# Side chains at the interface of a sigma factor minibinder

The starting design was a 72-residue, three-helix minibinder against a sigma-70 family RNA polymerase sigma factor from Simiduia.

Target sequence: MKSNQDHAEQLWQQYASGIVRTLASYELDSQLREDLAQEIFCAIAQSVERILAAENPRAYVFRIAHNVAVDHVARQVRDKAETHEPGQLAQLQEQSSDAGSDCPAEQVHKNQQQAALARAVQQLAAPYRQVILLLLEDLSANEIADVLQVSAGAVRVRINRAKTELRSVLQDGRQ

Starting binder: PSISSDESSEQLYYLIKIIVKIFIYEQDEDSEIVKKLKKLLKKFRKSLKNNPSEKTIKHLFKELLALIKKLP

The predicted pose of the binder on its target:
Amino acid sequence: MKSNQDHAEQLWQQYASGIVRTLASYELDSQLREDLAQEIFCAIAQSVERILAAENPRAYVFRIAHNVAVDHVARQVRDKAETHEPGQLAQLQEQSSDAGSDCPAEQVHKNQQQAALARAVQQLAAPYRQVILLLLEDLSANEIADVLQVSAGAVRVRINRAKTELRSVLQDGRQ
Amino acid sequence: PSISSDESSEQLYYLIKIIVKIFIYEQDEDSEIVKKLKKLLKKFRKSLKNNPSEKTIKHLFKELLALIKKLP
């Protein structure tokens, strides 16, 4: 029987690239994202038996990643609030929700159509970006709702908003 | 000034995959348009692995946009 550390490394090998892709929606700084990924690995390692026993291990892994990332954002906001005025706290929370400079779509700038679509994806608010990134990892709306702790209806609204915004960009952009 | 072609190609594929996933969300999986979009995504992946010309990428994007226009 494999050790929990062996299973944790296998789970990480399987899900790490998807997890890392979602971290851009929580943290802009690449070094802090690396630290966050390490924290997520440790949380996965502590939860191996629960993950393997889960009805949907994949969704469980992404929920762990989301919970660790949310705690990280909350710590960053608290630390800056101790040295900043209350207005900066609200701004920091908004900024964390809207993180996206390292979103993979944002880094595609080969021609006008690609740049317009990348900008449209980048301009989506962070809650839409989180849903889109989880949809890309083939989670259902119900699974995404569970990961993000919102209603399935809210997930559907966010996906449909993203569709509407992208369709508008496609209609307005010269092709 | 350019990044490696492998990294750039992965980023472009990821953008296209995001777009396809959003537009096929809750669509009929047996729809001919949905099937064509999934096939087009595979074409993008194969083409990007083979260091495609700019003209090839523009053609694939035009096909993508034409299929998206046909969705409700």

All structures and binding effects described here were computed rather than measured.

Helix 1 of the binder supplied most of the interface. Its Leu15, Ile18, Ile19, Ile22 and Phe23 covered a largely hydrophobic target surface that included Leu117, Val121, Ile132, Leu136 and Leu166. At the edges, binder Tyr14 hydrogen-bonded to target Arg21, while binder Lys21 and Glu26 formed salt bridges with target Asp138 and Arg156, respectively. Helix 3 contributed Phe61 and Leu65, and the binder's C-terminal backbone hydrogen-bonded to target Arg167.

Substitutions always refer to the binder. Each variant was built on, and compared with, the working design, meaning the best one up to that point.

## Y14D+L15I+I22Y

Y14D+L15I+I22Y was predicted to make binding far weaker. In helix 1, Tyr14 had contacted target Arg21, Leu133 and Leu136, Leu15 had rested on target Leu117, Ala118 and Val121, and Ile22 had nestled among target Ile132, Ala162, Lys163 and Leu166. The variant could not be placed reliably, and no single substitution could be blamed.

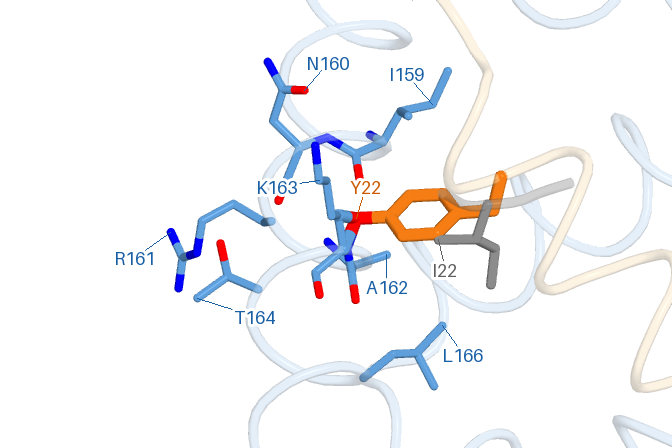
I22Y near target Ile159, Ala162, Lys163 and Leu166, with the old side chain gray, the new one orange and target residues blue. Each close-up shows one of several predicted models, with close polar atoms joined by dashes; a bond that most other predictions lack is treated as absent in the text.

## Y14Q+L15M+I22W

With Y14Q+L15M+I22W installed, the binder was expected to be far inferior. Again no dependable pose emerged. Both triples removed the ring at 14, reshaped 15 and put a bulky aromatic at 22, so lost contact and crowding were both plausible causes.

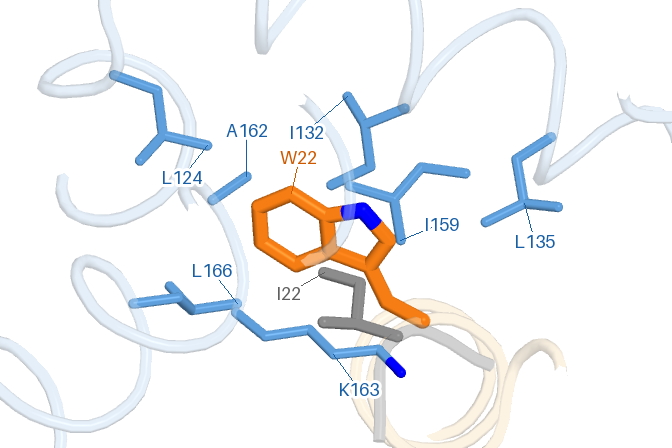
I22W among target Ile132, Leu135, Ala162, Lys163 and Leu166.

## F61G

According to the prediction, F61G bound worse than the working design. Phe61, in helix 3, had lain against target Gln114 and Leu117, whereas glycine only grazed target Gln113. Losing the ring probably uncovered that patch, and glycine also tends to destabilize helices.

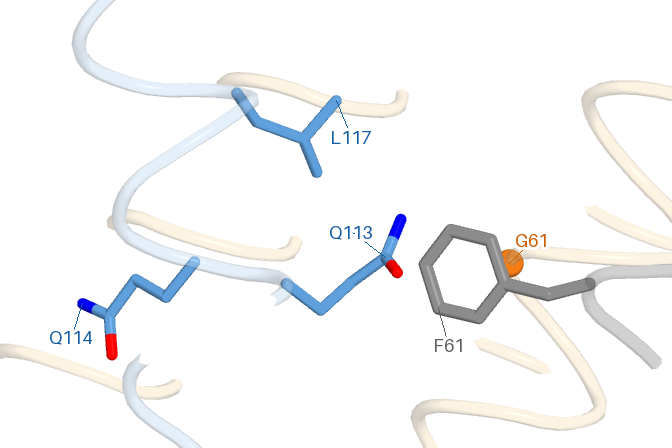
F61G beside target Gln113, Gln114 and Leu117.

## E26N

Predicted binding was impaired by E26N. Glu26, in the loop after helix 1, had formed a salt bridge with target Arg156. The shorter, neutral asparagine made no lasting contact, suggesting that charge, reach or both mattered here.

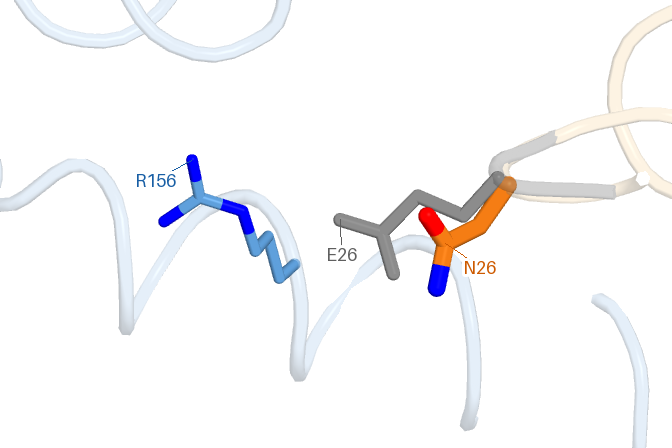
E26N and target Arg156.

## L12I+F23E+L65Y

L12I+F23E+L65Y weakened binding in the model. Ile12 kept leucine's contact with target Gln114. Glu23 gained a salt bridge to target Arg167 but gave up phenylalanine's contacts with target Lys163 and Leu166. Tyr65 still touched target Leu170 and added a hydrogen bond to target Gln113.

Elsewhere, binder Lys17 gained a salt bridge to target Asp138, but binder Ile22 left target Ala162, and two backbone hydrogen bonds to target Arg167 disappeared. The new polar contacts apparently did not repay these losses.

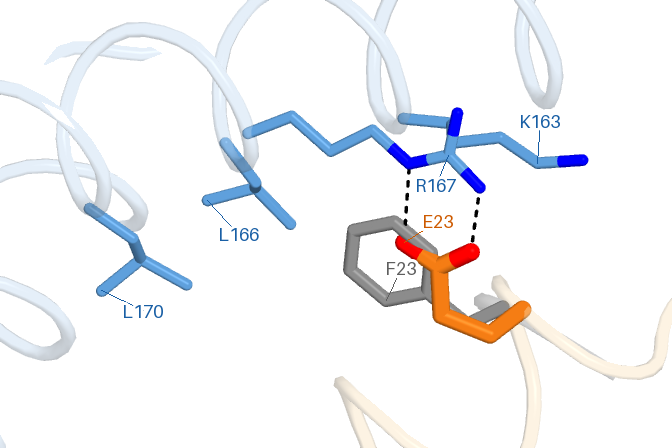
F23E among target Lys163, Leu166, Arg167 and Leu170.

## Q11V

With Q11V, the binder was computed to be inferior. Gln11, in helix 1, had hydrogen-bonded to target Gln107. Valine, whose side chain cannot do so, met target Leu28 instead as the pose shifted. That hydrophobic contact seemed a poor exchange for the polar one.

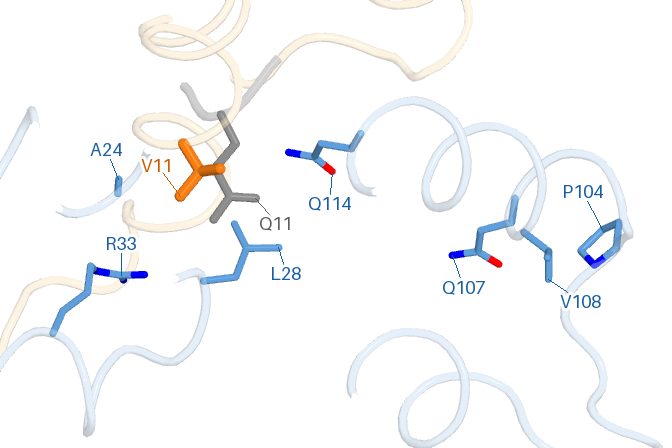
Q11V near target Leu28 and Gln107.

## I19K+F61E+L65R

I19K+F61E+L65R was predicted to bind far worse than the working design. Binder Ile19 and Phe61 had shared target Leu117, and binder Leu65 had touched target Leu170. No trustworthy pose remained. Charged groups are costly to bury against leucines, which plausibly explained the combined result.

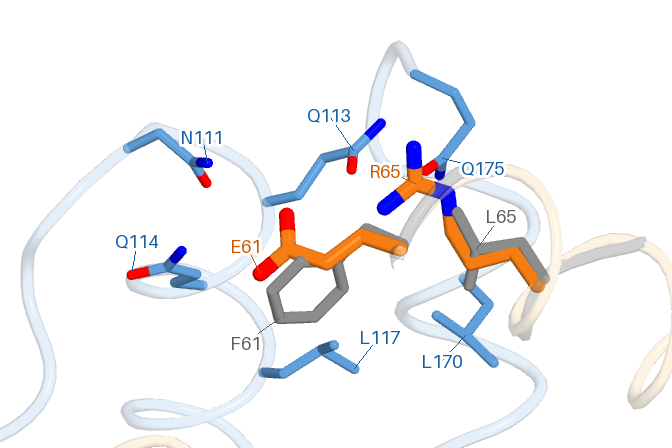
F61E and L65R laid onto the earlier design's pose, near target Gln114, Leu117 and Leu170.

## K17H

Modelled binding was essentially unchanged by K17H. Lysine and histidine both leaned on target Leu136 from helix 1, so either seemed to offer enough surface in this pose. The working design kept Lys17.

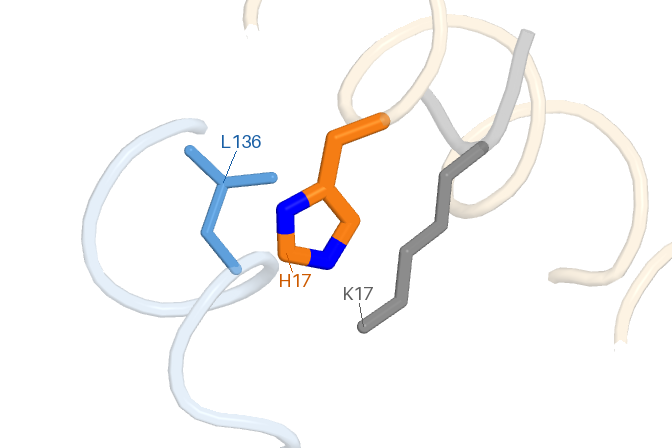
K17H beside target Leu136.

## Y14E

On this prediction, Y14E made binding weaker. Glutamate only brushed target Arg21, losing tyrosine's hydrogen bond and its contacts with target Leu133 and Leu136. The pose moved, separating binder Ile22 from target Ala162 and breaking binder Ile68's backbone bond to target Arg167. An opposite charge near arginine apparently could not replace a ring.

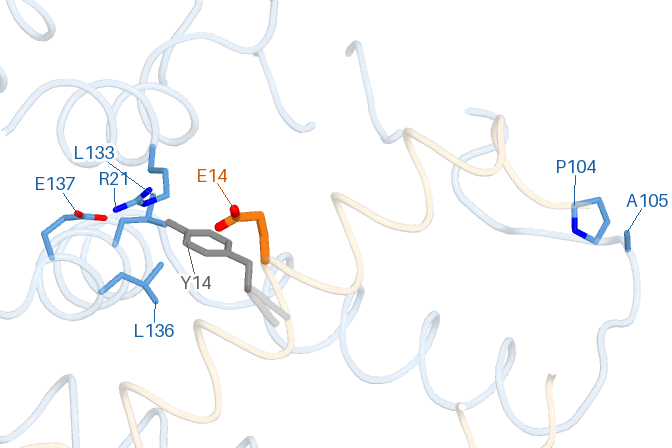
Y14E near target Arg21, Leu133 and Leu136.

## E26R

With E26R in place, the binder was expected to be inferior. The salt bridge to target Arg156 gave way to a potentially repulsive pair of positive charges, and the pose became uncertain. Together with E26N, this suggested a preference for an acid here.

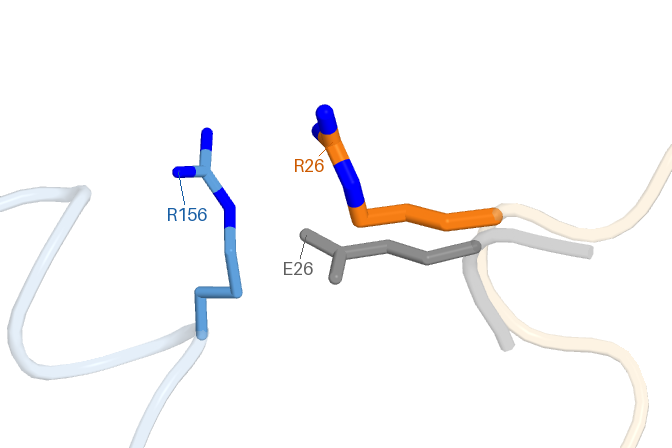
E26R and target Arg156.

## K58N

According to the prediction, K58N bound better than the working design. Lys58, in helix 3, had skimmed target Asn111, and asparagine just as lightly touched target Lys110 and Gln114. The pose shifted, costing binder Leu12 its contact with target Gln114 and binder Ile68 its backbone bond to target Arg167.

These contacts did not explain the gain, though removing a positive charge near target Lys110 may have helped. K58N was carried forward.

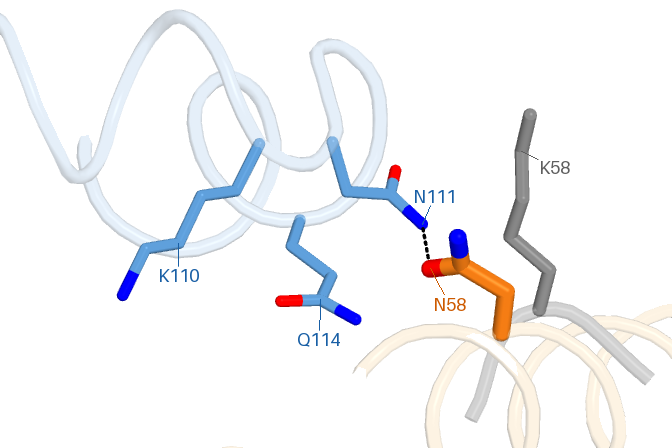
K58N near target Lys110, Asn111 and Gln114.

## P72A

Computed binding was impaired by P72A. The terminal proline had made a backbone hydrogen bond to target Arg167, which alanine scarcely reached, although binder Leu12 regained target Gln114. Proline's rigid ring may have held the chain end in position.

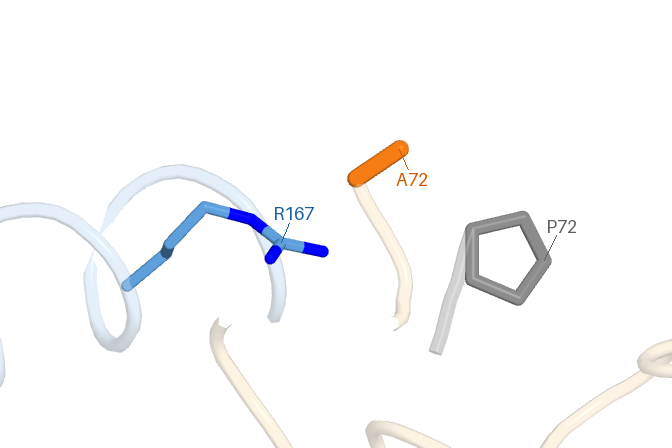
P72A and target Arg167.

## Y14H+K46E+F61W

Y14H+K46E+F61W was predicted to make binding stronger. His14 lost tyrosine's hydrogen bond but kept a ring against target Arg21 and Leu136. Position 46, in helix 2, had no persistent target contact before or after. Trp61 preserved the contacts with target Gln114 and Leu117 and added a hydrogen bond to target Gln113, something an indole NH can offer and phenylalanine's ring cannot. Binder Leu15 also gained target Gln114.

Tryptophan was an appealing explanation, but its effect was never isolated. All three substitutions joined K58N in the working design.

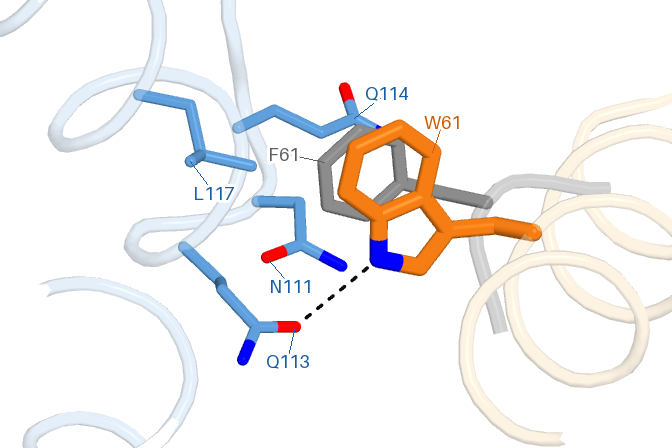
F61W beside target Gln113, Gln114 and Leu117.

## L15M

With L15M installed, the binder was inferior in the model. Leu15 had sat firmly against target Gln114, Leu117 and Ala118, and methionine met all three only lightly. Although binder Leu71 regained a backbone bond to target Arg167, the flexible, unbranched side chain appeared to fit less well than leucine.

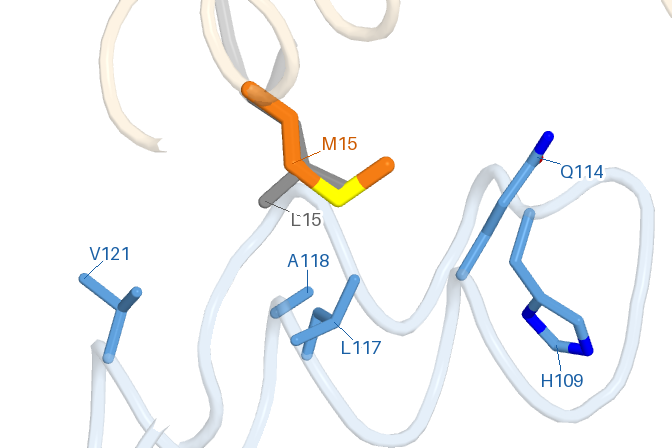
L15M near target Gln114, Leu117, Ala118 and Val121.

## L15F+E54M+L71Q

L15F+E54M+L71Q was predicted to bind far worse than the working design. Phe15 kept target Leu117 and Ala118 but exchanged Gln114 for Val121. In helix 3, position 54 traded a faint contact with target Lys110 for one with Glu106. Gln71 made a backbone hydrogen bond to target Arg167, which leucine had only grazed.

The pose shifted, bringing binder Lys21, Tyr25 and Trp61 against target Leu136, Leu135 and Leu170, respectively. However, binder Ile22 left target Ala162, and binder Lys17 lost two interactions it had acquired by this stage: a hydrogen bond to target Leu136's backbone and a salt bridge to target Asp138. The bulkier Phe15 may have displaced helix 1, though the other substitutions could have contributed.

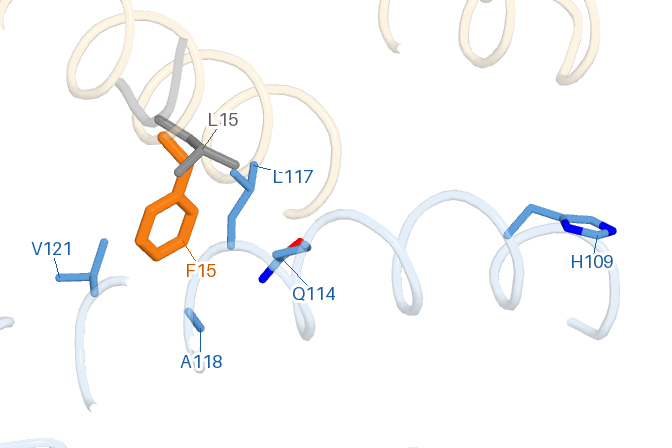
L15F near target Gln114, Leu117, Ala118 and Val121.

## K17A

Predicted binding was greatly impaired by K17A. Alanine lost both of lysine's polar interactions and hardly reached target Leu136. Binder Leu15 also traded target Gln114 and Leu117 for Val121, while binder Ile22 traded target Ile132 for Leu166.

Lysine therefore seemed to steady helix 1. Histidine had been tolerated earlier, but it preserved contact with target Leu136 and was tested in a design that lacked those polar bonds.

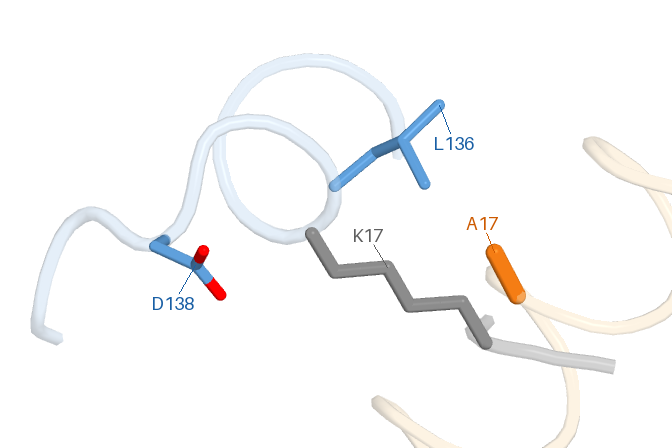
K17A beside target Leu136 and Asp138.

## K17R+K21N+E54N

On this prediction, K17R+K21N+E54N made binding weaker. Arg17 kept the contact and backbone hydrogen bond with target Leu136, but lost the salt bridge to target Asp138 and approached the like-charged target Arg21. Asn21 gave up the other bridge to target Asp138 and rested on Leu136, while Asn54 lost the light touch on target Lys110.

Binder Ile18 gained target Val121, but binder His14, Leu15 and Tyr25 lost target Leu136, Gln114 and Ala141, respectively. Leaving the aspartate unpaired was a plausible cause of the decline.

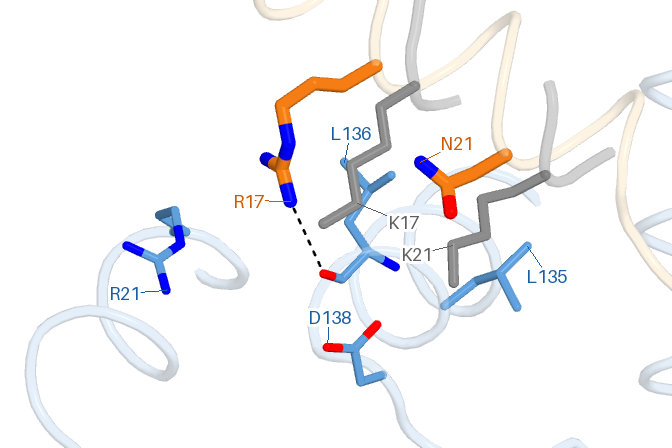
K17R and K21N near target Arg21, Leu135, Leu136 and Asp138.

## What this target wants from a binder

The best design overall was Y14H+K46E+K58N+F61W. It had a confidently modelled interface and was predicted to bind far better than the start.

Final binder: PSISSDESSEQLYHLIKIIVKIFIYEQDEDSEIVKKLKKLLKKFRESLKNNPSEKTINHLWKELLALIKKLP

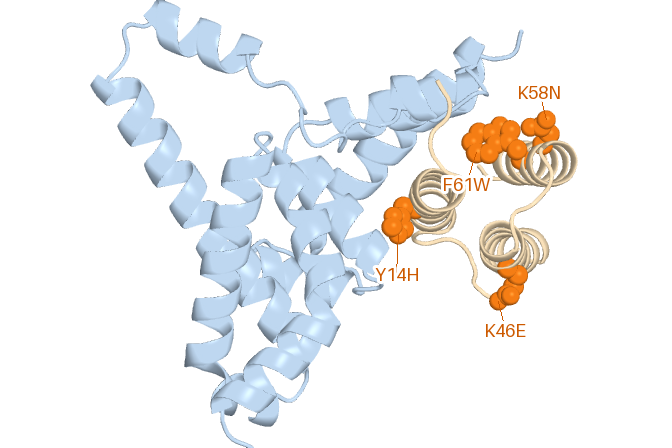
The whole final complex, with the target pale blue, the binder pale orange and side chains that differ from the start as orange spheres.

The predictions favored a hydrophobic center on binder helix 1: Leu15 against target Leu117 and Ala118, Ile18 and Ile22 against target Ile132, and Phe23 against target Leu166 and Leu170. Of these, only position 15 was changed alone. Rings flanked this center, with histidine or tyrosine at 14 beside target Arg21 and Leu136, tryptophan or phenylalanine at 61 over target Gln114 and Leu117, and the untested Tyr25 against target Ile159.

At the rim, the predictions favored complementary charges, with binder Lys17 and Lys21 facing target Asp138 and binder Glu26 facing target Arg156. They also preferred glutamine to valine at 11, asparagine to lysine at 58, and proline to alanine at 72, near target Arg167.

They disfavored stripping the side chain at 17 or 61, replacing the ring at 14 with an acid, using methionine at 15, and neutralizing or reversing the charge at 26. Aromatics at 15 or 22 and charges at 19, 23, 61 or 65 also fared poorly, though only in combinations, so those warnings were less certain.